# Reading the interface of a minibinder for a DUF6892 protein

The starting design is a 63-residue minibinder, modelled against a DUF6892 domain-containing protein from Chondromyces. The target sequence may represent just one domain of that protein.

Target sequence: MFKDLNFKLSVISALMEDGHFVEEAEALHDAHAESAEDYKAIQEVMAFYEKLEIPPDLLATITSLVPDGGDLAYMHAVSVWDGEDDLFDITSLDGIEHLINLEVFAPIAMIGEGGIDYTPLLGCKKLKRVDVSFASEGEKNESVKEALEKRGVEIEE

Starting design: MKRLRVLAPKSAQKKLGITPDTKTGDIVDFEGKNLVIRFEILKDDDGNFYLIKIESFRRRLKR

The predicted pose of the binder on its target:
Amino acid sequence: MFKDLNFKLSVISALMEDGHFVEEAEALHDAHAESAEDYKAIQEVMAFYEKLEIPPDLLATITSLVPDGGDLAYMHAVSVWDGEDDLFDITSLDGIEHLINLEVFAPIAMIGEGGIDYTPLLGCKKLKRVDVSFASEGEKNESVKEALEKRGVEIEE
Amino acid sequence: MKRLRVLAPKSAQKKLGITPDTKTGDIVDFEGKNLVIRFEILKDDDGNFYLIKIESFRRRLKR
């Protein structure tokens, strides 16, 4: 469903804010955090996220996705996590089209300075606003920006 | 509304300055280079400490 596990964690985090999946993530973190290496992923938590099948009805509840280094899925995945370094940097948005009601994509963090391929945003039919820089050197992102502008999507870079 | 919480293992407690005198309701900041994550402390009856995320914010970049 999602090509990039790190992007999937951002989606999971959005659902955790509404109380979904929290109990299992808490239990796994509780069980493994004391023995885990600082600043490294807890493999039991990561395996839970990787295997998690998210119902389409839950994905449809997401209208705004705002990736941030302090998101709950990352907090449960690491025994000591300060929201820094590139451990959970998003490299692909493939699968974002499953957020059929997504209106806002506005990452505060988690996307590296060089940017990523934003082509998957074209699959989000209800998109209204995107806060990303399309100024990367990739011709793909220039085409994505133009397509979104033609659809009337508000772009803040 | 359910408060979302994360167990603070001993190494996180040390980094955050959590001590046996730390109480439920105390505020601590987990400070990275560019990100600050602000927590409220929840101490249970067994002496475990949990972090309840209040907010996260980015420091102003230098230059």

The binder's opening loop runs along the target's helices. Its Leu4 rests against the target's Glu17, Val22 and Leu72, and its Val6, Leu7 and Pro9 continue along the surface. A binder helix then reaches the target's Asp38 and Tyr39, while three strands lie mostly over target loops, including Asp68 to Gly70 and Val80 to Glu84.

Every structure here is computed rather than measured, as is every verdict on whether a swap helps binding, hurts it or leaves it alone. Each candidate makes its swaps in the best binder so far, called the parent.

## Candidate 1: Arg5 to Val and Leu35 to Glu

Swapping Arg5 to Val and Leu35 to Glu reduces predicted binding. In the parent, loop residue Arg5 makes a backbone hydrogen bond to the target's His76, and Leu35, on the second strand, lies against the target's Gly69 and Gly83. The candidate has no reliable pose. A glutamate could be repelled by the target's nearby Glu84, but either swap may be responsible.

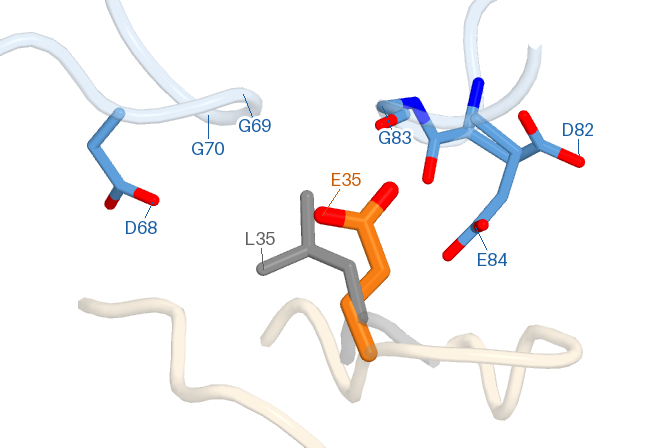
Leu35 to Glu overlaid on the parent's pose, with the old side chain gray, the new one orange, and target residues Asp68 to Gly70 and Asp82 to Glu84 blue. Throughout, dashed lines are the polar contacts of just the one model drawn; the description keeps to bonds found in a majority of the models.

## Candidate 2: Phe30 to Lys

With Phe30 to Lys, on the first strand, predicted binding is reduced. The parent's ring sits against the target's Val80, Trp81 and Asp82. Lysine might seem a natural partner for that aspartate, but no dependable pose emerges, suggesting that nonpolar contact matters more here than opposite charge.

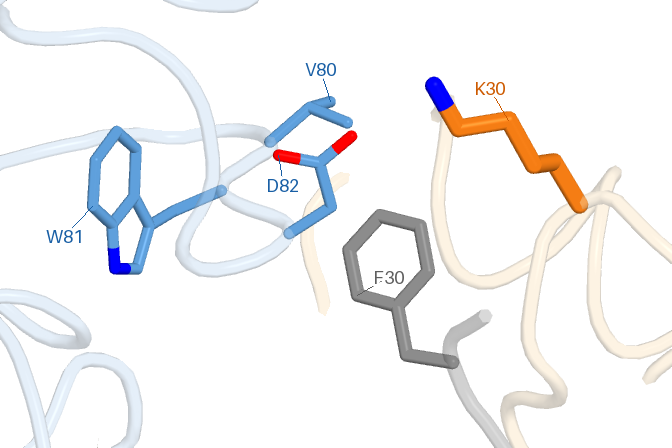
Phe30 to Lys on the parent's pose, beside target residues Val80, Trp81 and Asp82.

## Candidate 3: Pro9 to Ala

Pro9 to Ala lowers predicted binding. The proline comes just before the binder's helix and touches the target's Ala33, Glu34 and Ser79. Alanine offers less surface and frees a backbone that proline restrains. Either effect could explain why this candidate cannot be placed with confidence.

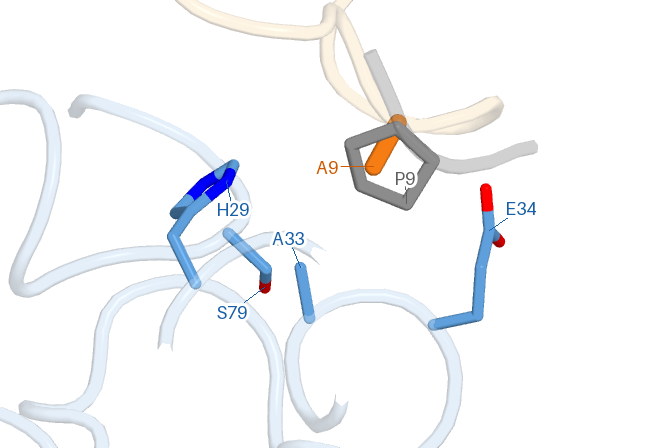
Pro9 to Ala, with target residues His29, Ala33, Glu34 and Ser79.

## Candidate 4: Leu4 to Trp

Changing Leu4 to Trp improves predicted binding. Tryptophan keeps the opening loop's contacts with the target's Glu17, Val22 and Leu72, extends to Gly19, and hydrogen bonds to the backbone at Met16 and Glu17. Its broad ring and NH group plausibly suit a site where nonpolar side chains sit beside backbone carbonyls.

Distant contacts shift too. The binder's Lys53 trades a hydrogen bond to the target's Gly70 for salt bridges with Asp68 and Asp71, while the binder's Arg5 loses its bond to the target's His76. This candidate becomes the parent.

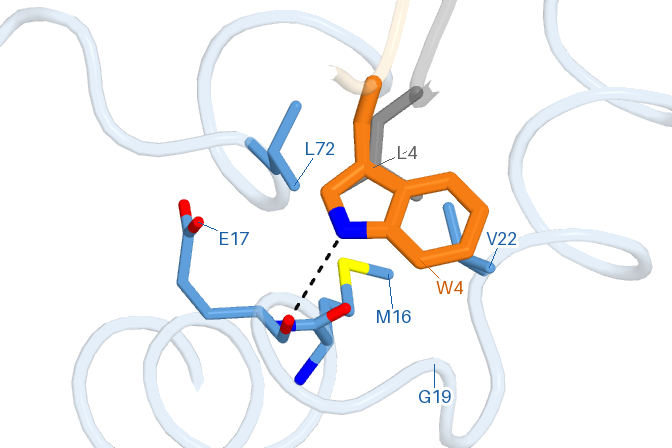
Leu4 to Trp, with target residues Met16, Glu17, Gly19, Val22 and Leu72.

## Candidate 5: Pro9 to Gly and Lys10 to Tyr

Together, Pro9 to Gly and Lys10 to Tyr reduce predicted binding sharply. Glycine removes the ring that meets the target's Ala33, Glu34 and Ser79, and tyrosine adds bulk where the binder's helix makes a backbone hydrogen bond to that same Glu34. The entrance to the helix may become too flexible, though there is no trustworthy pose to check and the swaps are not tested separately.

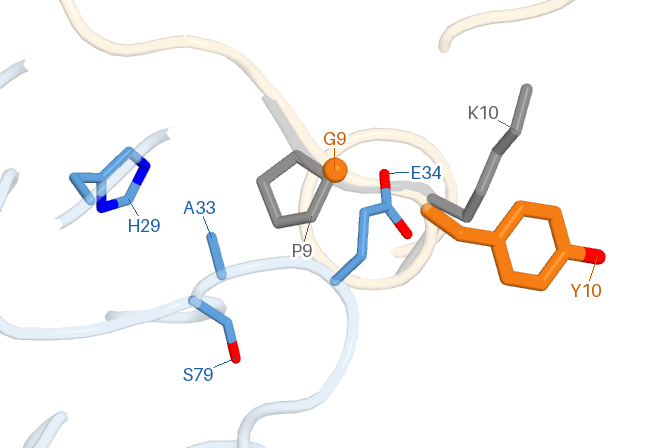
Pro9 to Gly and Lys10 to Tyr on the parent's pose, near target residues His29, Ala33, Glu34 and Ser79.

## Candidate 6: Gly32 to Glu

Gly32 to Glu brings a large reduction in predicted binding. The glycine lies in the loop between the first two strands and only grazes the target's Asp82 and Glu84, yet replacing it leaves the binder's placement uncertain. The turn may need glycine's flexibility, or the added acid may be repelled by those already there.

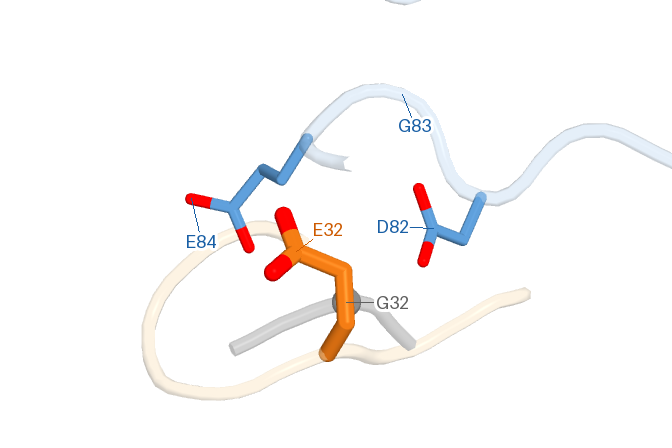
Gly32 to Glu on the parent's pose, beside target residues Asp82, Gly83 and Glu84.

## Candidate 7: Leu35 to Arg

After Leu35 to Arg, predicted binding is reduced. In this parent, leucine lies against the target's Gly83 and Glu84 and makes a backbone hydrogen bond to Glu84. Arginine gives these up for contact with the target's Gly69, forming no salt bridge despite the acidic surroundings. The binder's Lys15 also loses its hydrogen bond to the target's Tyr39.

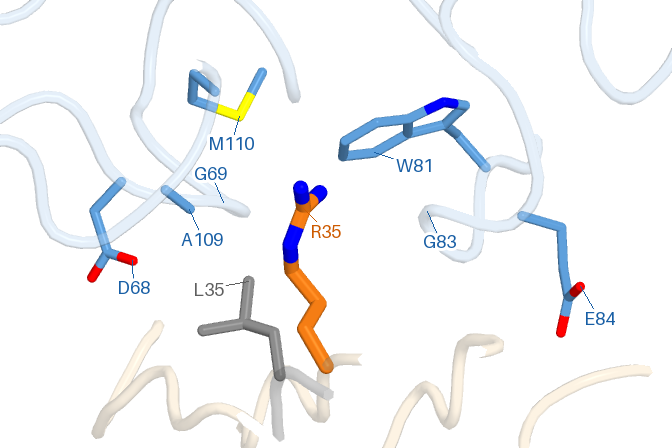
Leu35 to Arg among target residues including Gly69, Trp81, Gly83 and Glu84.

## Candidate 8: Ile37 to Thr

Ile37 to Thr greatly reduces predicted binding. This second-strand isoleucine covers the target's Gly70, where the lack of a side chain lets it approach the backbone closely. Threonine is smaller and more polar, so it probably covers that patch poorly, although no reliable pose is available to confirm this.

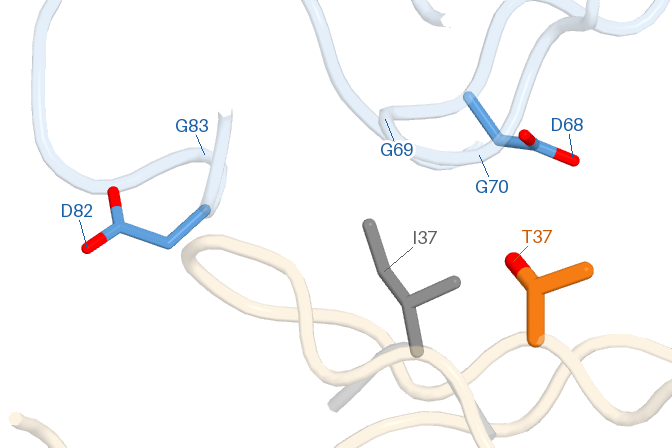
Ile37 to Thr, with target residues Asp68, Gly69, Gly70, Asp82 and Gly83.

## Candidate 9: Leu35 to Ile

With Leu35 to Ile, predicted binding falls steeply. The parent's fit against the target's Gly83 and Glu84 gives way to an uncertain pose. Isoleucine matches leucine in size and nonpolar character but branches closer to the backbone, which suggests that this position is sensitive to shape.

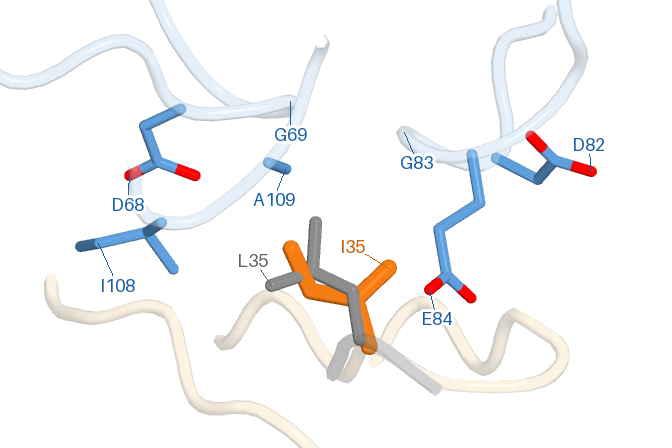
Leu35 to Ile on the parent's pose, among target residues including Gly69, Gly83, Glu84 and Ile108.

## Candidate 10: Phe39 to Leu and Lys53 to Thr

Pairing Phe39 to Leu with Lys53 to Thr leaves predicted binding much reduced. In the parent, second-strand Phe39 meets the target's Met75, while third-strand Lys53 lies over the target's Gly70 and pairs with Asp68 and Asp71. Both replacements are smaller, and threonine cannot form salt bridges. No convincing pose results, and the loss cannot be assigned to either swap alone.

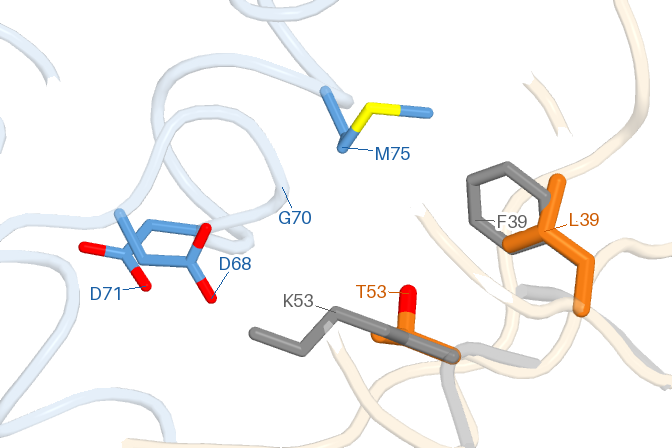
Phe39 to Leu and Lys53 to Thr on the parent's pose, with target residues Asp68, Gly70, Asp71 and Met75.

## Candidate 11: Phe30 to Leu

Phe30 to Leu greatly improves predicted binding. Leucine touches the target's Trp81 and Asp82, just as phenylalanine does in the parent, so the differences lie elsewhere. The binder's Ala12, Lys15 and Leu35 gain contact with the target's Val80, Asp82 and Ile108, respectively, and Leu35 leaves the target's Gly83.

One reading, consistent with the earlier lysine result, is that a smaller but still nonpolar side chain lets its neighbors settle onto the target. The new parent carries Trp4 and Leu30.

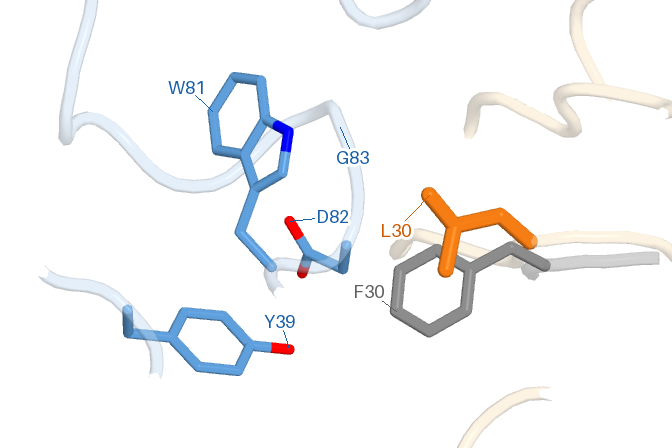
Phe30 to Leu, with target residues Tyr39, Trp81, Asp82 and Gly83.

## Candidate 12: Ser11 to Met and Ala12 to Asp

The helix swaps Ser11 to Met and Ala12 to Asp strongly reduce predicted binding. Methionine lacks the hydroxyl that serine can offer the target's Asp38, and aspartate puts a charge where alanine meets the target's nonpolar Val80. Either could account for the lack of a settled pose.

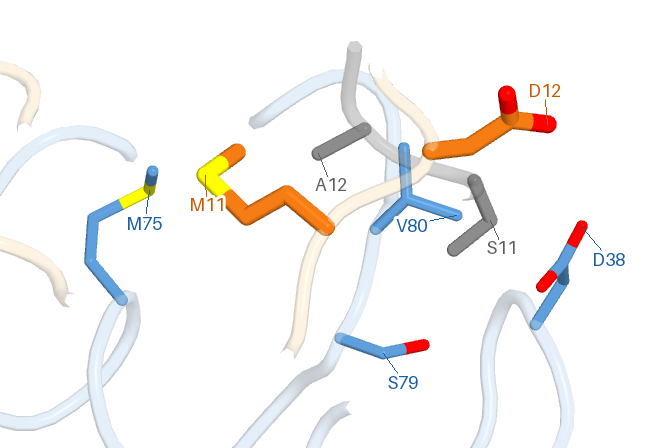
Ser11 to Met and Ala12 to Asp on the parent's pose, near target residues Asp38, Met75, Ser79 and Val80.

## Candidate 13: Trp4 to Thr and Leu7 to Lys

When Trp4 to Thr is combined with Leu7 to Lys, predicted binding drops sharply. Threonine is probably too small to span tryptophan's site around the target's Glu17, Val22 and Leu72. Lysine could in principle pair with the target's Asp30, which leucine touches, but the pose is unreliable and its own effect remains unknown.

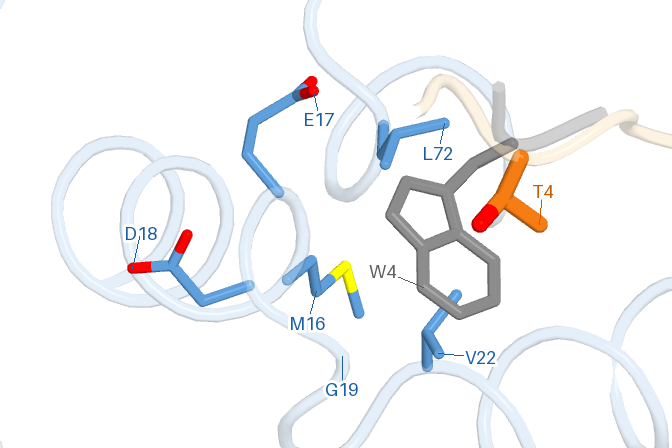
Trp4 to Thr on the parent's pose, with target residues Met16 to Gly19, Val22 and Leu72.

## Candidate 14: Leu7 to Asn

Leu7 to Asn reduces predicted binding by a wide margin. The loop's backbone hydrogen bond to the target's His29 survives, but its packing against Asp30 disappears. Farther away, the binder's Leu35 and Arg58 stop packing against the target's Ile108. Leucine's nonpolar bulk may therefore help position more than its own loop.

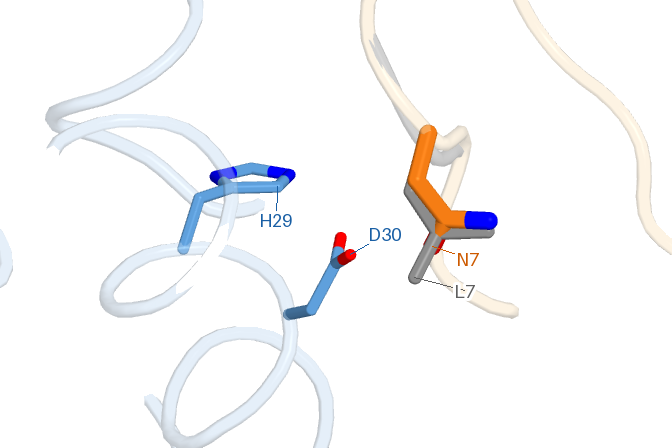
Leu7 to Asn, beside target residues His29 and Asp30.

## Candidate 15: Pro9 to Lys

With Pro9 to Lys, predicted binding is greatly reduced. Lysine keeps proline's partners and adds more, including a salt bridge to the target's Asp38 and hydrogen bonds to Ala33, Ala36 and Ser79. The binder's Arg5 gains bonds too, although its Trp4 loses the target's Glu17 and its Lys15 loses the target's Asp82.

These contacts do not readily explain the drop. Since the alanine and glycine candidates also fare poorly, proline's backbone restraint may be what counts.

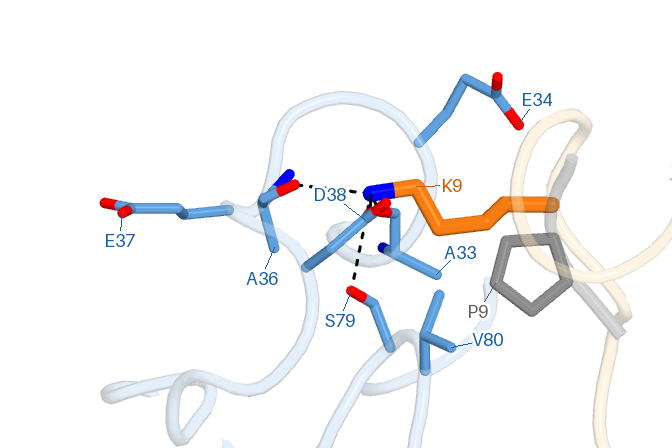
Pro9 to Lys among target residues including Ala33, Glu34, Ala36, Asp38 and Ser79.

## Candidate 16: Leu35 to Phe

Leu35 to Phe causes a steep reduction in predicted binding. The ring reaches the target's Gly69, Trp81, Gly83 and Ala109, but gives up leucine's backbone hydrogen bond to Glu84 and its packing against Glu84 and Ile108. The binder's Leu30 also loses the target's Trp81. The extra bulk seems to disturb an arrangement that suits leucine.

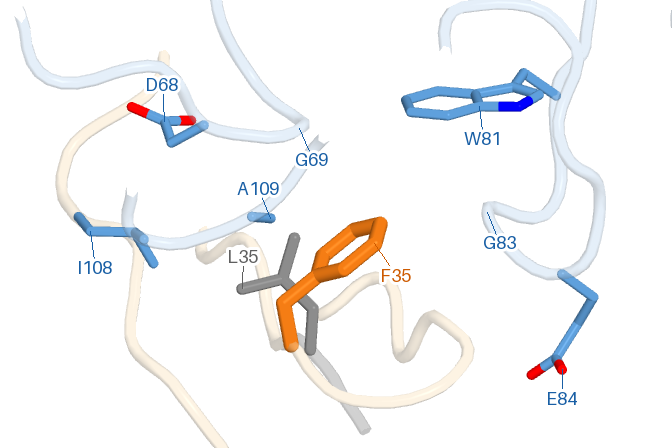
Leu35 to Phe among target residues including Gly69, Trp81, Gly83, Glu84, Ile108 and Ala109.

## Candidate 17: Glu31 to Asp and Leu35 to Ala

Making Glu31 to Asp alongside Leu35 to Ala reduces predicted binding. Position 31, on the first strand, stays at the fringe of the interface. Alanine only brushes the target's Ile108, and the target's Glu84 loses its backbone hydrogen bonds from binder positions 33 to 35 and its salt bridge with the binder's Arg58. That fits the other results at position 35, but Asp31 may contribute.

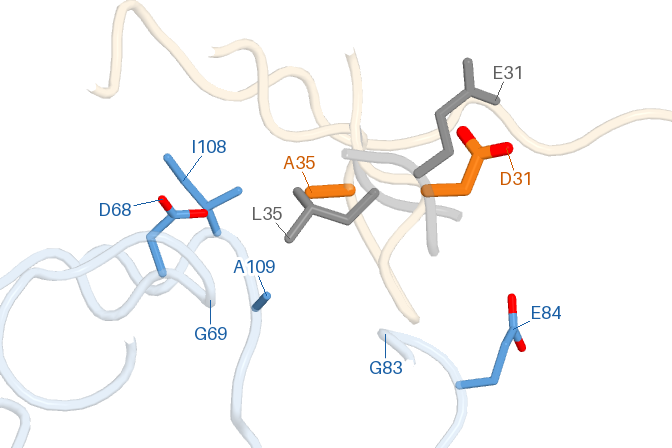
Glu31 to Asp and Leu35 to Ala, with target residues including Gly69, Gly83, Glu84 and Ile108.

## Candidate 18: Ala12 to Met and Lys53 to Tyr

Ala12 to Met and Lys53 to Tyr together improve predicted binding. Methionine keeps the contact with the target's Val80, using a longer nonpolar side chain. Tyrosine gives up lysine's salt bridges but still covers the target's Gly70, and it both touches and hydrogen bonds to Asp68.

The binder's Ser11 shifts from the target's Asp38 to Val80, while its Lys15 and Ile37 gain the target's Trp81 and Gly83, respectively. Better packing may outweigh the lost polar contacts, though neither swap can be credited alone. Both pass into the new parent.

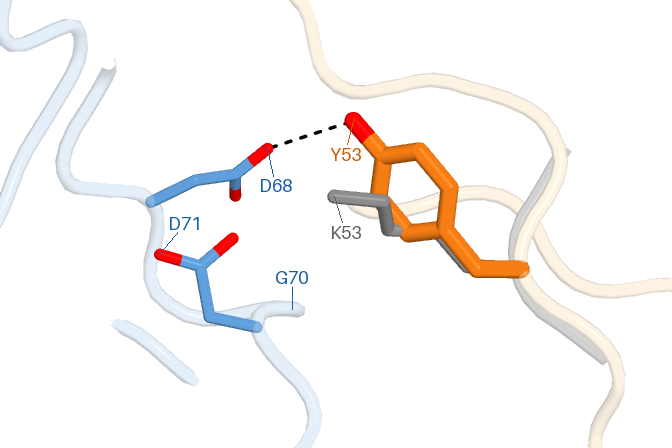
Lys53 to Tyr, with target residues Asp68, Gly70 and Asp71.

## Candidate 19: Leu51 to Ile

Leu51 to Ile leaves predicted binding essentially unchanged. From the third strand, either side chain only skims the target's Met75, which may be why branching matters so little here. The binder's Lys15 loses contact with the target's Trp81 at no evident cost, and the parent is kept.

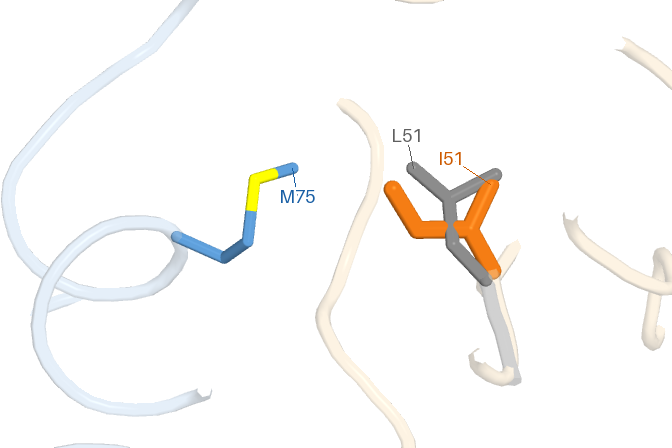
Leu51 to Ile, beside target residue Met75.

## The final design

The best design is candidate 18, which carries Leu4 to Trp, Ala12 to Met, Phe30 to Leu and Lys53 to Tyr. Its predicted binding is greatly improved over the start, and its interface is modelled with confidence.

Final sequence: MKRWRVLAPKSMQKKLGITPDTKTGDIVDLEGKNLVIRFEILKDDDGNFYLIYIESFRRRLKR

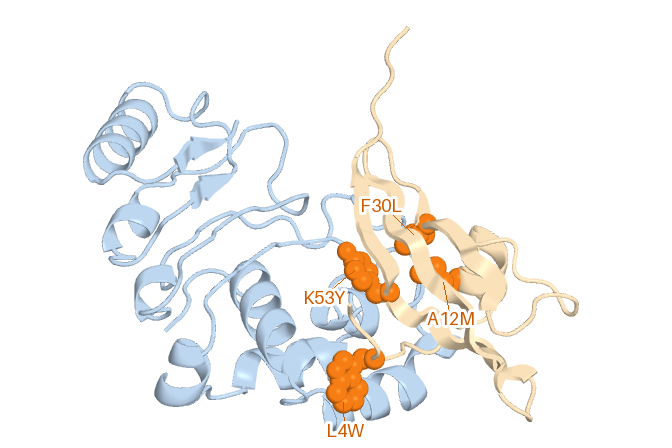
The whole final complex, with the target pale blue, the binder pale orange and the side chains that differ from the start as orange spheres.

## What this target wants from a binder

Along the target's helices, the predictions favor tryptophan at binder position 4, where it combines packing with hydrogen bonding, followed by leucine at 7 and proline at 9. Over the target's loops, they favor nonpolar side chains of particular shapes: leucine at 30 and 35, and isoleucine at 37. They also favor keeping the binder's Gly32, next to the stretch of backbone that bonds to the target's Glu84.

Methionine at 12, against the target's Val80, and tyrosine at 53, against its Asp68 and Gly70, are favored as a pair. The binder's Val6 and Phe39 cover the target's Met75, though neither is tested alone.

The predictions argue against adding positive charge simply because this surface is acidic, placing acids near the target's Val80 to Glu84 loop, or reshaping the binder's Leu35. They favor preserving close fit and backbone geometry, even over a swap that offers more contacts.